What a site-specific integrase asks of a small helical binder

The target is a site-specific integrase from Haloarculaceae, and the sequence used here may be only one domain of it.

Target sequence: MTQDLEPIAPQKAVDLYLAQREDDASERTVQAHKYRLKHFVRWCGQEDLTNLNNLTGRRLYEYRLWRKDDGDLNPVSLRTQLSTLRAFVRFCASIDAIESGTHEEVLLPTLDANDDGKDEMLDAERAEKKG

The binder is a 91-residue helical miniprotein.

Starting design: GEEERERLEDKLMNVMYALIDLFEKVEKQPELISREEARLIMRELRKDLIELYRKGDKELRKKVKERLRKHRKYKKIIDRILKEAEEAAAQ

A model of the two together, with the target as the first chain:
């Protein structure tokens, strides 16, 4: 079944998403999502992406790369921001702004335990004790 | 400069919100996070706090403490993390 998409600008979609989240999430959660999604809206402006109908998995991967560099984000910070983006994209599908299933193309970085091939361990704590 | 200060302030906001996410998950949805994953998250957030203390000015360092201490339920853990990060940054 082909989905007919409804045009919507990024900021307007974010406003609708946050209004929905105010009904079922704490104020702190809403503020966190608002903060994270402002970066996505800023990127959309830079990329001249004025209609979310044009948002694809390829564009979402480009955003991941851009946001990592933009904020010098470690994997945890990038993962939290992409997780919020995934929820937002899923919401956009529920209002016919983005093709259903696109949210699954927002890939989350994995969190690695160090370079654990070796017990260099290391860690700053050990080095500091010897240092 | 101004770009570095903005990046550091973004990093502070990212740390604050990531800690909120972590504490709420550990408390209310512990089945969604392993102990190892929680440890890795804390390690990465500690690195960010060290950078904030090393590169931030006095005003930013004060803001770090103010924002993180608003988590009253986790005050003891937060105070320890802040002290460790400040000590590590001084090296």

How does the starting design sit? Its first helix does most of the touching. The binder's D10 bonds to the target's Y35 and H39 and forms a salt bridge with R67; M13 packs against Y35; N14 bonds to Q81; Y17 nestles among Q31, A32 and Y35; I20 rests on R28; and D21 pairs with R36. On the second helix, L40 covers L111, D112 and A113, I41 meets V76 and L111, E44 lies on V76, and D48 bonds to N74. Near the third helix's end, K70's backbone and H71 both bond to R28. Nothing here has been tested at the bench: the structures and the effects on binding all come from a model. Each design below is compared with the reference, the best design so far, and replaces it only if predicted to bind better.

What happens if E3A, D21E and L40V arrive together? E3 has no steady contact with the target, D21 holds R36 by a salt bridge, and L40 covers L111, D112 and A113.

Result: the design is predicted to bind far more weakly, so the reference stays. The model finds no placement it trusts, so there are no new contacts to read. E21 keeps the acid's charge and V40 stays greasy, so simple chemistry does not explain the fall, and three mutations share it.

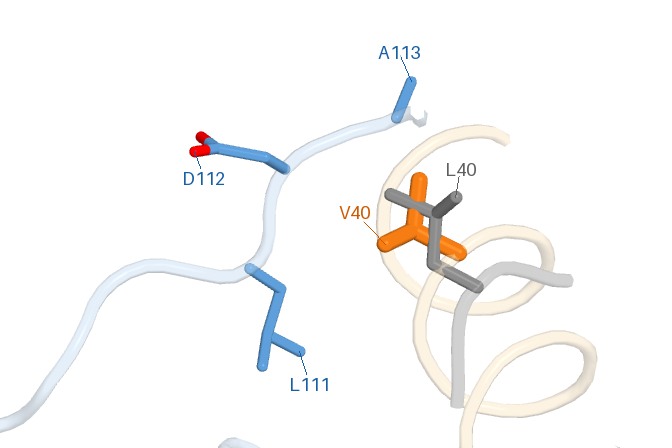
Close-up of L40V, with the old side chain in gray, the new one in orange and the target's L111, D112 and A113 in blue. The close-ups each come from a single predicted structure, whose polar contacts are dashed; a bond that most other predictions lack is treated as absent in the text.

Can a residue matter without touching the target? R46, on the second helix, makes no steady contact, and R46A trims it to a small, uncharged side chain.

Result: the mutation is predicted to impair binding severely, and the reference is kept. A46 touches nothing either, but the binder now docks differently. Losing a positive charge may matter at longer range, though the contacts cannot show it.

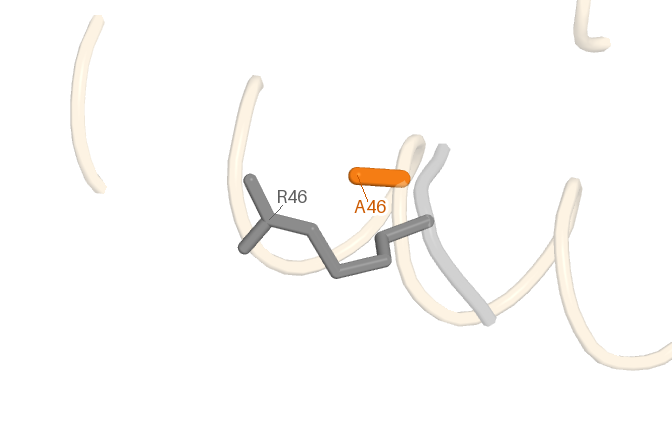
Close-up of R46A, where no target residue is close enough to be drawn.

Does more grease help the first helix? E9M, I20F and E24L are made together. E9 has no steady contact, I20 packs against the target's R28, and E24 only grazes S26 and T29.

Result: the design comes out far behind in the prediction, and the reference is unchanged. No reliable pose emerges. One plausible cause is the loss of two negative charges from a helix that faces several arginines, but the three mutations cannot be separated.

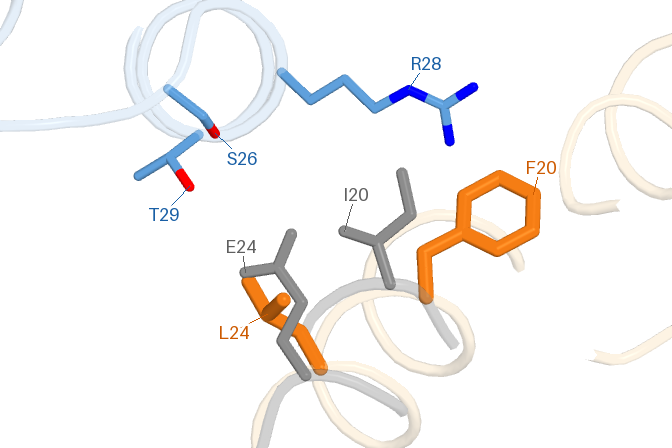
Close-up of I20F and E24L, with the target's S26, R28 and T29.

Would a bigger hydrophobic group fill the site at position 40 better? L40F is made alone, replacing the leucine that covers L111, D112 and A113.

Result: the design is inferior by the score, by a plain margin, and is not carried forward. F40 lands on the target's R21, H33 and A87, in a different pose altogether. The larger ring probably does not suit the original site.

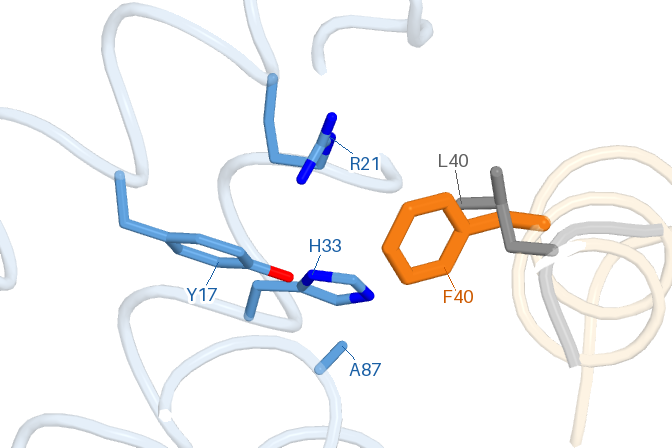
Close-up of L40F, with the target's Y17, R21, H33 and A87.

What if three contact positions change at once? N14T replaces the residue bonded to Q81, D21W the partner of R36, and L40V the leucine on L111, D112 and A113.

Result: binding is predicted to diminish greatly, and the reference holds. The model offers no dependable pose. Tryptophan cannot form a salt bridge with R36, which is a likely part of the problem, but the blame cannot be divided.

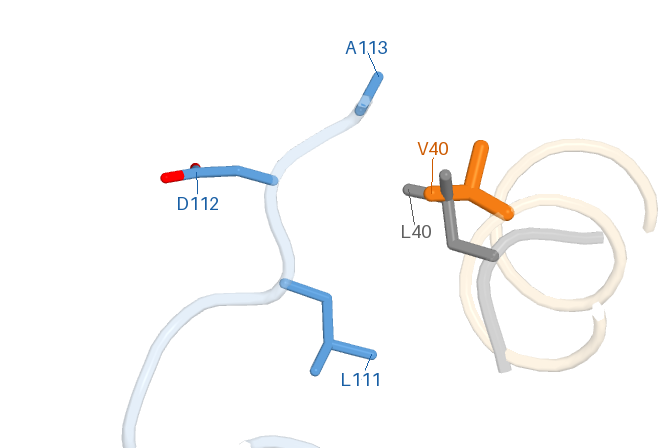
Close-up of L40V, with the target's L111, D112 and A113.

Now consider I20H, L40V and R69K. I20 packs against R28, L40 covers L111, D112 and A113, and R69 has no steady contact.

Result: the design is predicted to bind far more tightly and becomes the new reference. H20 still packs against R28 and adds a hydrogen bond to T29. V40 keeps only A113, K69 touches nothing, R7 gains a salt bridge with D72, and K70's backbone loses its bond to R28. Histidine's ability to hydrogen bond where isoleucine cannot is a likely help, but the gain belongs to the set.

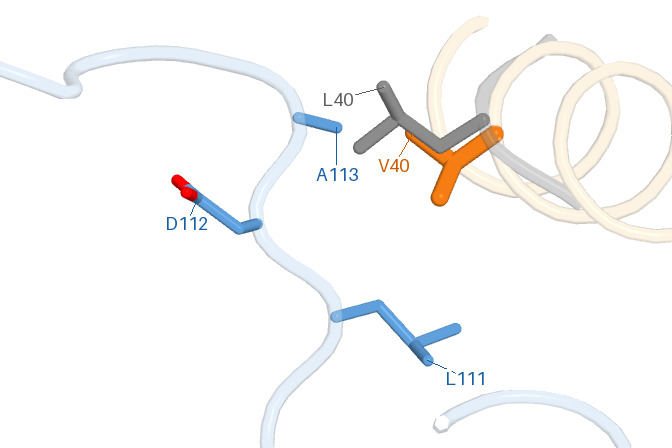
Close-up of L40V, with the target's L111, D112 and A113.

Are same-charge swaps safe? K11R and E36D each keep their charge. K11 lies at the edge of G71 and D72, while E36 packs against A113.

Result: the design falls far behind in the prediction, and the reference remains. R11 stays loosely beside G71 and D72, but D36 no longer reaches the target, and R7 loses its salt bridge with D72. Aspartate is shorter than glutamate, which may explain the lost A113 contact; whether that accounts for so large a drop is unclear.

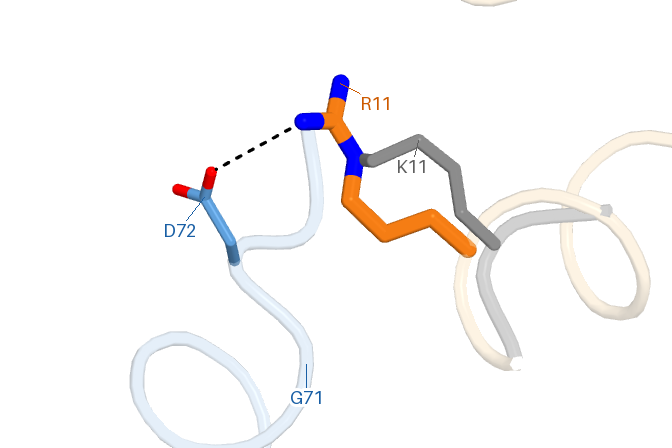
Close-up of K11R, with the target's G71 and D72.

Should a clash of like charges be repaired? The binder's E51 sits close to the target's D72, both negative, and E51K reverses the binder's charge.

Result: the mutation is predicted to impair binding strongly, so E51 stays. K51 makes no steady contact, and the pose shifts. K11 now pairs with D72, N14 packs on Y35, and D10 bonds to Y35 through its backbone but loses H39 and R67. Those losses may outweigh the local relief of charge.

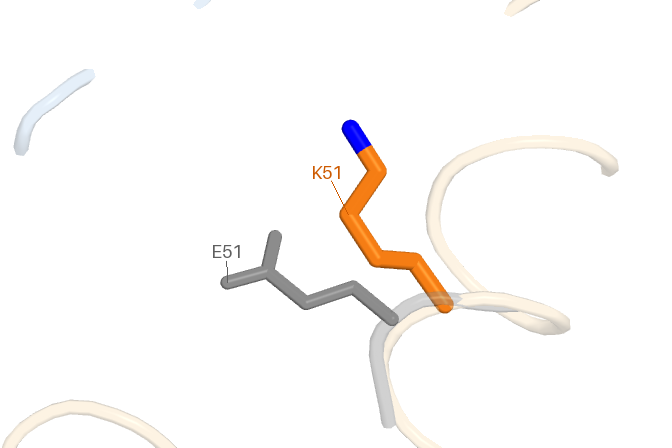
Close-up of E51K, where no target residue is close enough to be drawn.

What do Y17I and E44Y do as a pair? Y17 packs among Q31, A32 and Y35, and its backbone bonds to R36. E44 packs on V76, and its backbone bonds to N74.

Result: the pair is far inferior by the score, and the reference is retained. No pose can be trusted. Isoleucine lacks tyrosine's aromatic ring, which may cost contact at position 17, but this design alone cannot say which mutation does the harm.

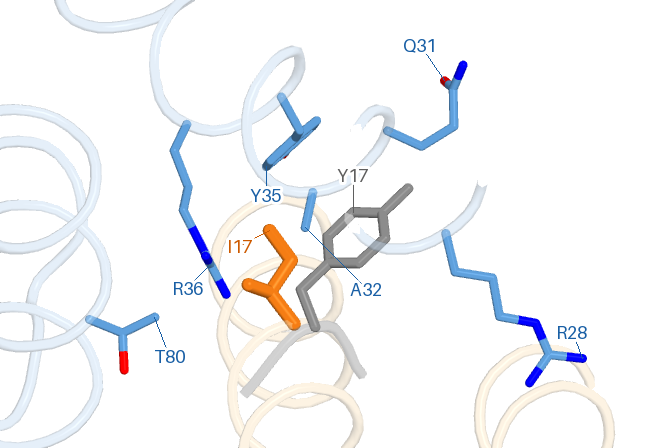
Close-up of Y17I, with the target's R28, Q31, A32, Y35, R36 and T80.

Can the first helix swap its central side chains? M13F replaces the methionine on Y35, and Y17H the tyrosine among Q31, A32 and Y35.

Result: the prediction puts this design far behind, and the reference stands. Again the model commits to no pose. Histidine is smaller and more polar than tyrosine, so it may fill that site less well, though M13F shares the doubt.

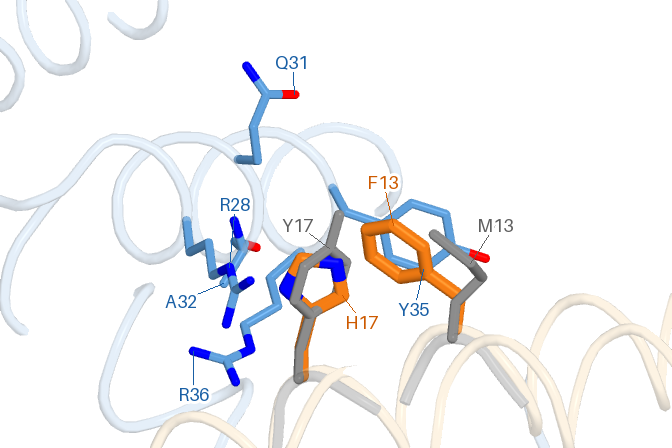
Close-up of M13F and Y17H, with the target's R28, Q31, A32, Y35 and R36.

What does E44Y do by itself? The old glutamate packs on V76, and its backbone bonds to N74.

Result: the mutation is predicted to boost binding plainly, and the design becomes the new reference. Y44 packs across N74, P75 and V76, although R7 loses its salt bridge with D72. A broad aromatic side chain likely suits this patch better than a charged one. The result also suggests that the earlier pair failed through Y17I, or through the combination.

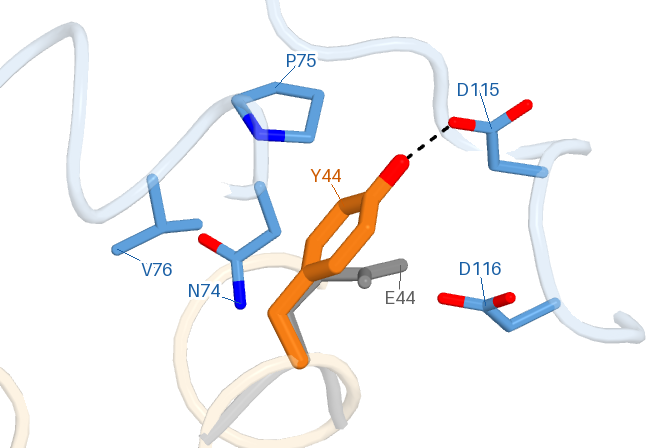
Close-up of E44Y, with the target's N74, P75, V76, D115 and D116.

Is glutamate as good as aspartate against R36? D21E is made with G1S and K47A, at two positions that have no steady contact.

Result: the design is predicted to bind much more weakly and is set aside. E21 keeps the salt bridge with R36, and S1 and A47 touch nothing. The pose shifts, however: V40 gains D112, while Y17's backbone loses R36 and H20 loses its bond to T29. Those lost bonds may contribute, but no single mutation can be blamed.

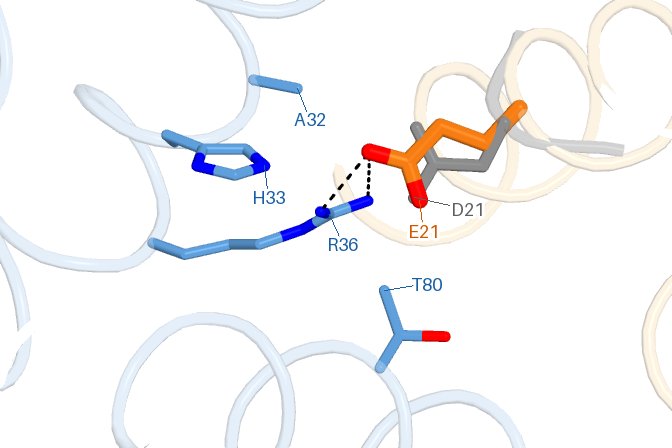
Close-up of D21E, with the target's A32, H33, R36 and T80.

How much does polar character without the same charge or size achieve? D21N alters the partner of R36, D48S the partner of N74, and R43K a residue that lies loosely near A113, D116 and K118.

Result: binding is predicted to drop sharply, and the reference is untouched. There is no confident interface to inspect. Asparagine cannot make the salt bridge that aspartate makes with R36, a probable cost among three mixed effects.

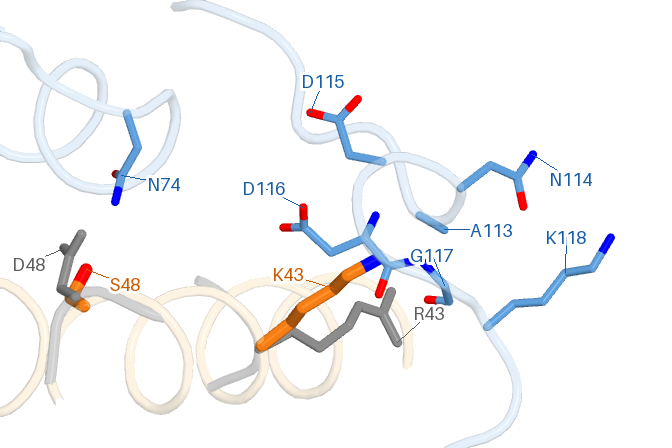
Close-up of R43K and D48S, with the target's N74, A113, N114, D115, D116, G117 and K118.

Does D21E fare differently beside L45Q? D21 pairs with R36, and L45 grazes V76.

Result: the design comes out behind in the prediction, by a plain margin, and the reference keeps its place. E21 still pairs with R36, Q45 still grazes V76, and E24 gains a bond to S26. Y17's backbone again loses R36, which may be one cost, though two mutations are involved.

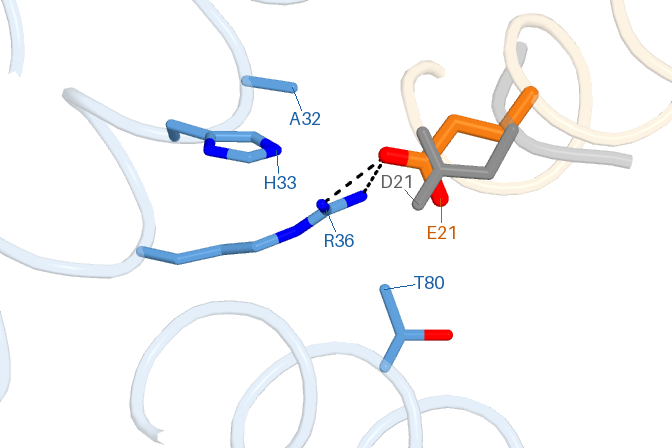
Close-up of D21E, with the target's A32, H33, R36 and T80.

What if positions 20 and 44 take new side chains together, as H20I and Y44E? H20 packs on R28 and bonds to both the side chain and backbone of T29. Y44 packs on N74, P75 and V76.

Result: the design is predicted to bind far more weakly, and the reference survives. I20 keeps only R28, E44 keeps only V76, and H71 now packs on R28. Isoleucine's side chain cannot hydrogen bond to T29, a likely loss alongside the smaller contact at 44.

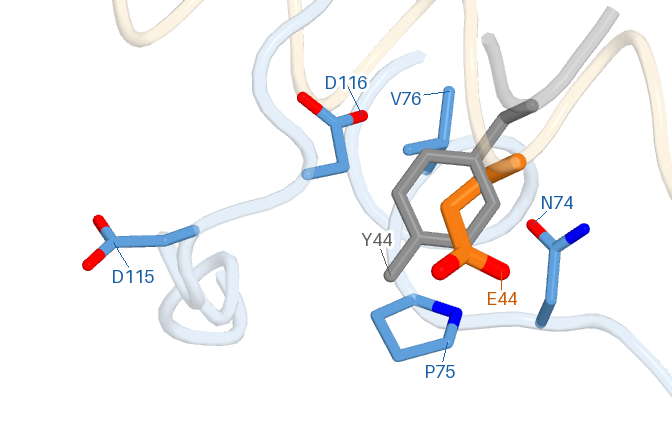
Close-up of Y44E, with the target's N74, P75, V76, D115 and D116.

Would another acid help near R67? N14D changes a residue that packs on S77 and bonds to Q81. V40L changes the valine on A113.

Result: the pair is predicted to impair binding badly, so neither mutation is kept. D14 bonds to H39 and Q81 and pairs with R67, but D10 loses those same H39 and R67 contacts. L40 moves to L111, K11 bonds to D72, and L45 packs on V76 as the pose shifts. The new acid seems to replace D10's role rather than add to it.

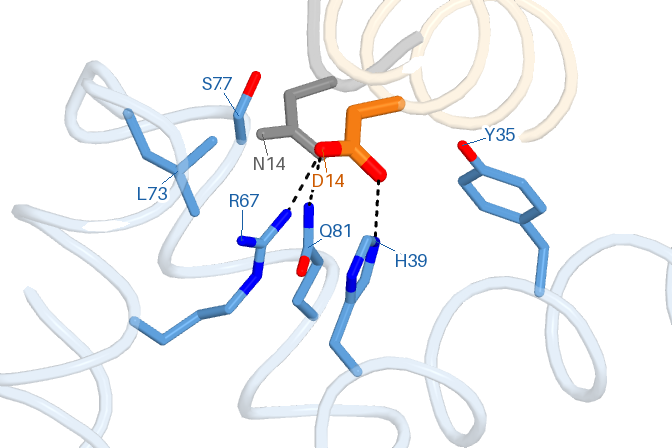
Close-up of N14D, with the target's Y35, H39, R67, L73, S77 and Q81.

Can unused positions on the first helix be put to work? E9L and M16Y both start from residues with no steady contact.

Result: the design is superior by the score, by a plain margin, and becomes the new reference. L9 still touches nothing, but Y16 packs on R28 and bonds to it. K70's backbone and H71 bond to R28 as well. Tyrosine offers both an aromatic face and a polar group to an arginine, a likely benefit, though E9L may contribute.

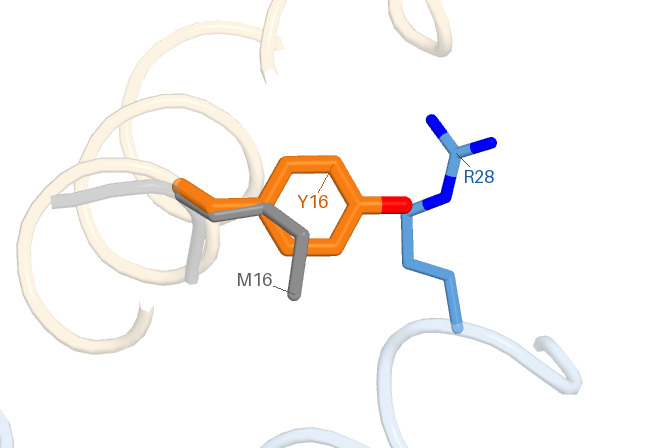
Close-up of M16Y, with the target's R28.

Does tyrosine help wherever it is placed? R35Y replaces an arginine that skims L122 and E125, and D48Y the aspartate bonded to N74.

Result: the design is predicted to bind far more weakly, and the reference is unchanged. The binder's Y35 packs on M121, and Y48 still bonds to N74. K11 pairs with D72, E37 packs on L111 and V40 on V76, but D10 loses H39 and Y44 loses V76. Losing an arginine near the target's acidic E125 may hurt, but the cause is not isolated.

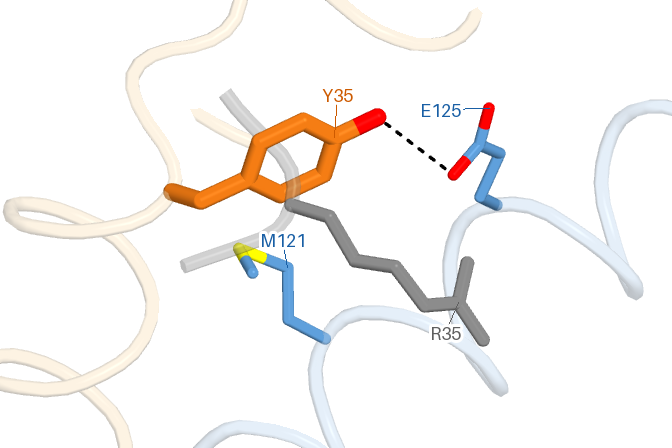
Close-up of R35Y, with the target's M121 and E125.

Can the edge of the interface be retuned? E37I changes a residue that skims R79 and L111, I77A one that skims D123, and M42K one with no steady contact.

Result: the design is far behind in the prediction and is not adopted. I37 and A77 make no steady contact, while K42 only brushes L122. The pose shifts: K11 gains D72, N14 gains L73 and D21 gains T80, but Y16 loses its packing on R28, H20 its bond to T29's backbone, and I41 its hold on V76. Those losses probably outweigh the gains.

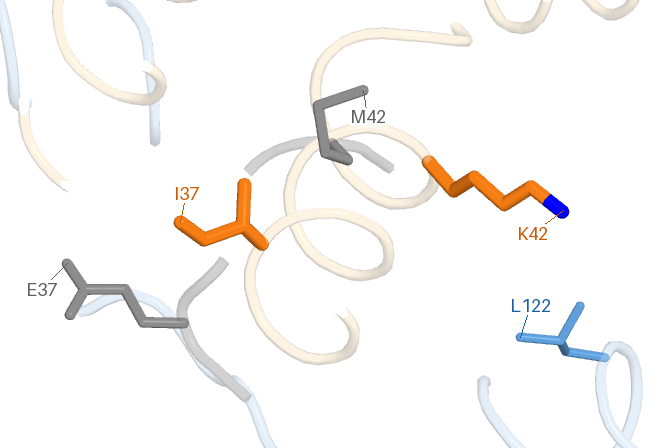
Close-up of E37I and M42K, with the target's L122.

The overall best is therefore the design with E9L and M16Y, which also carries I20H, L40V, R69K and E44Y. It is predicted to bind far better than the starting design.

Final design: GEEERERLLDKLMNVYYALHDLFEKVEKQPELISREEARVIMRYLRKDLIELYRKGDKELRKKVKERLKKHRKYKKIIDRILKEAEEAAAQ

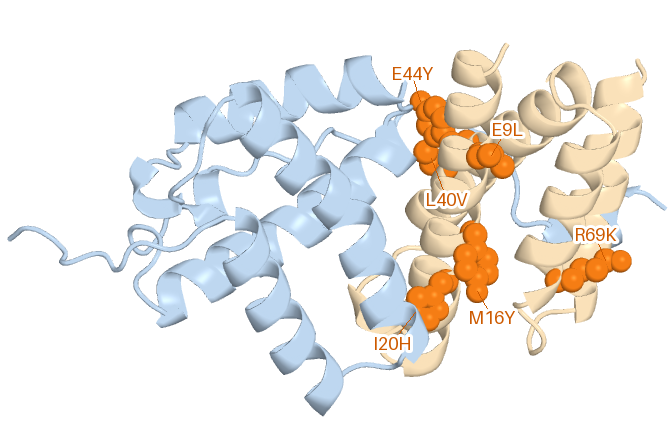
The whole final complex, with the target in pale blue, the binder in pale orange and the side chains that differ from the start as orange spheres.

What, then, does this target want from a binder? The predictions favor a first helix that offers acids to basic residues: D10 for R67, with bonds to Y35 and H39, and D21 for R36. Glutamate at 21 can keep the salt bridge, yet every design carrying it falls behind, always in company with other mutations. The predictions also favor aromatic or hydrogen-bonding side chains around R28 and T29, supplied by Y16 and H20. M13 and Y17 cover Y35 and its neighbors, and no replacement tried there succeeds, though none is tested alone.

On the second helix, the clearest lesson is position 44, where tyrosine alone improves the prediction by covering N74, P75 and V76. I41 adds grease against V76 and L111, and D48 supplies a polar partner for N74. At position 40, phenylalanine alone is unfavorable; valine appears in the winning line, but also in failed combinations. Basic residues suit the target's acids: in the final model R7 pairs with D72, R43 with D115 and R46 with E120. R46A and E51K, each made alone, are strongly disfavored, even though neither old residue makes a favorable contact when it is changed.

What should be avoided? The predictions warn against removing the acids that face arginines, enlarging position 40 to phenylalanine, and judging a mutation only by its nearest neighbor. A sensible local swap can still shift the whole pose.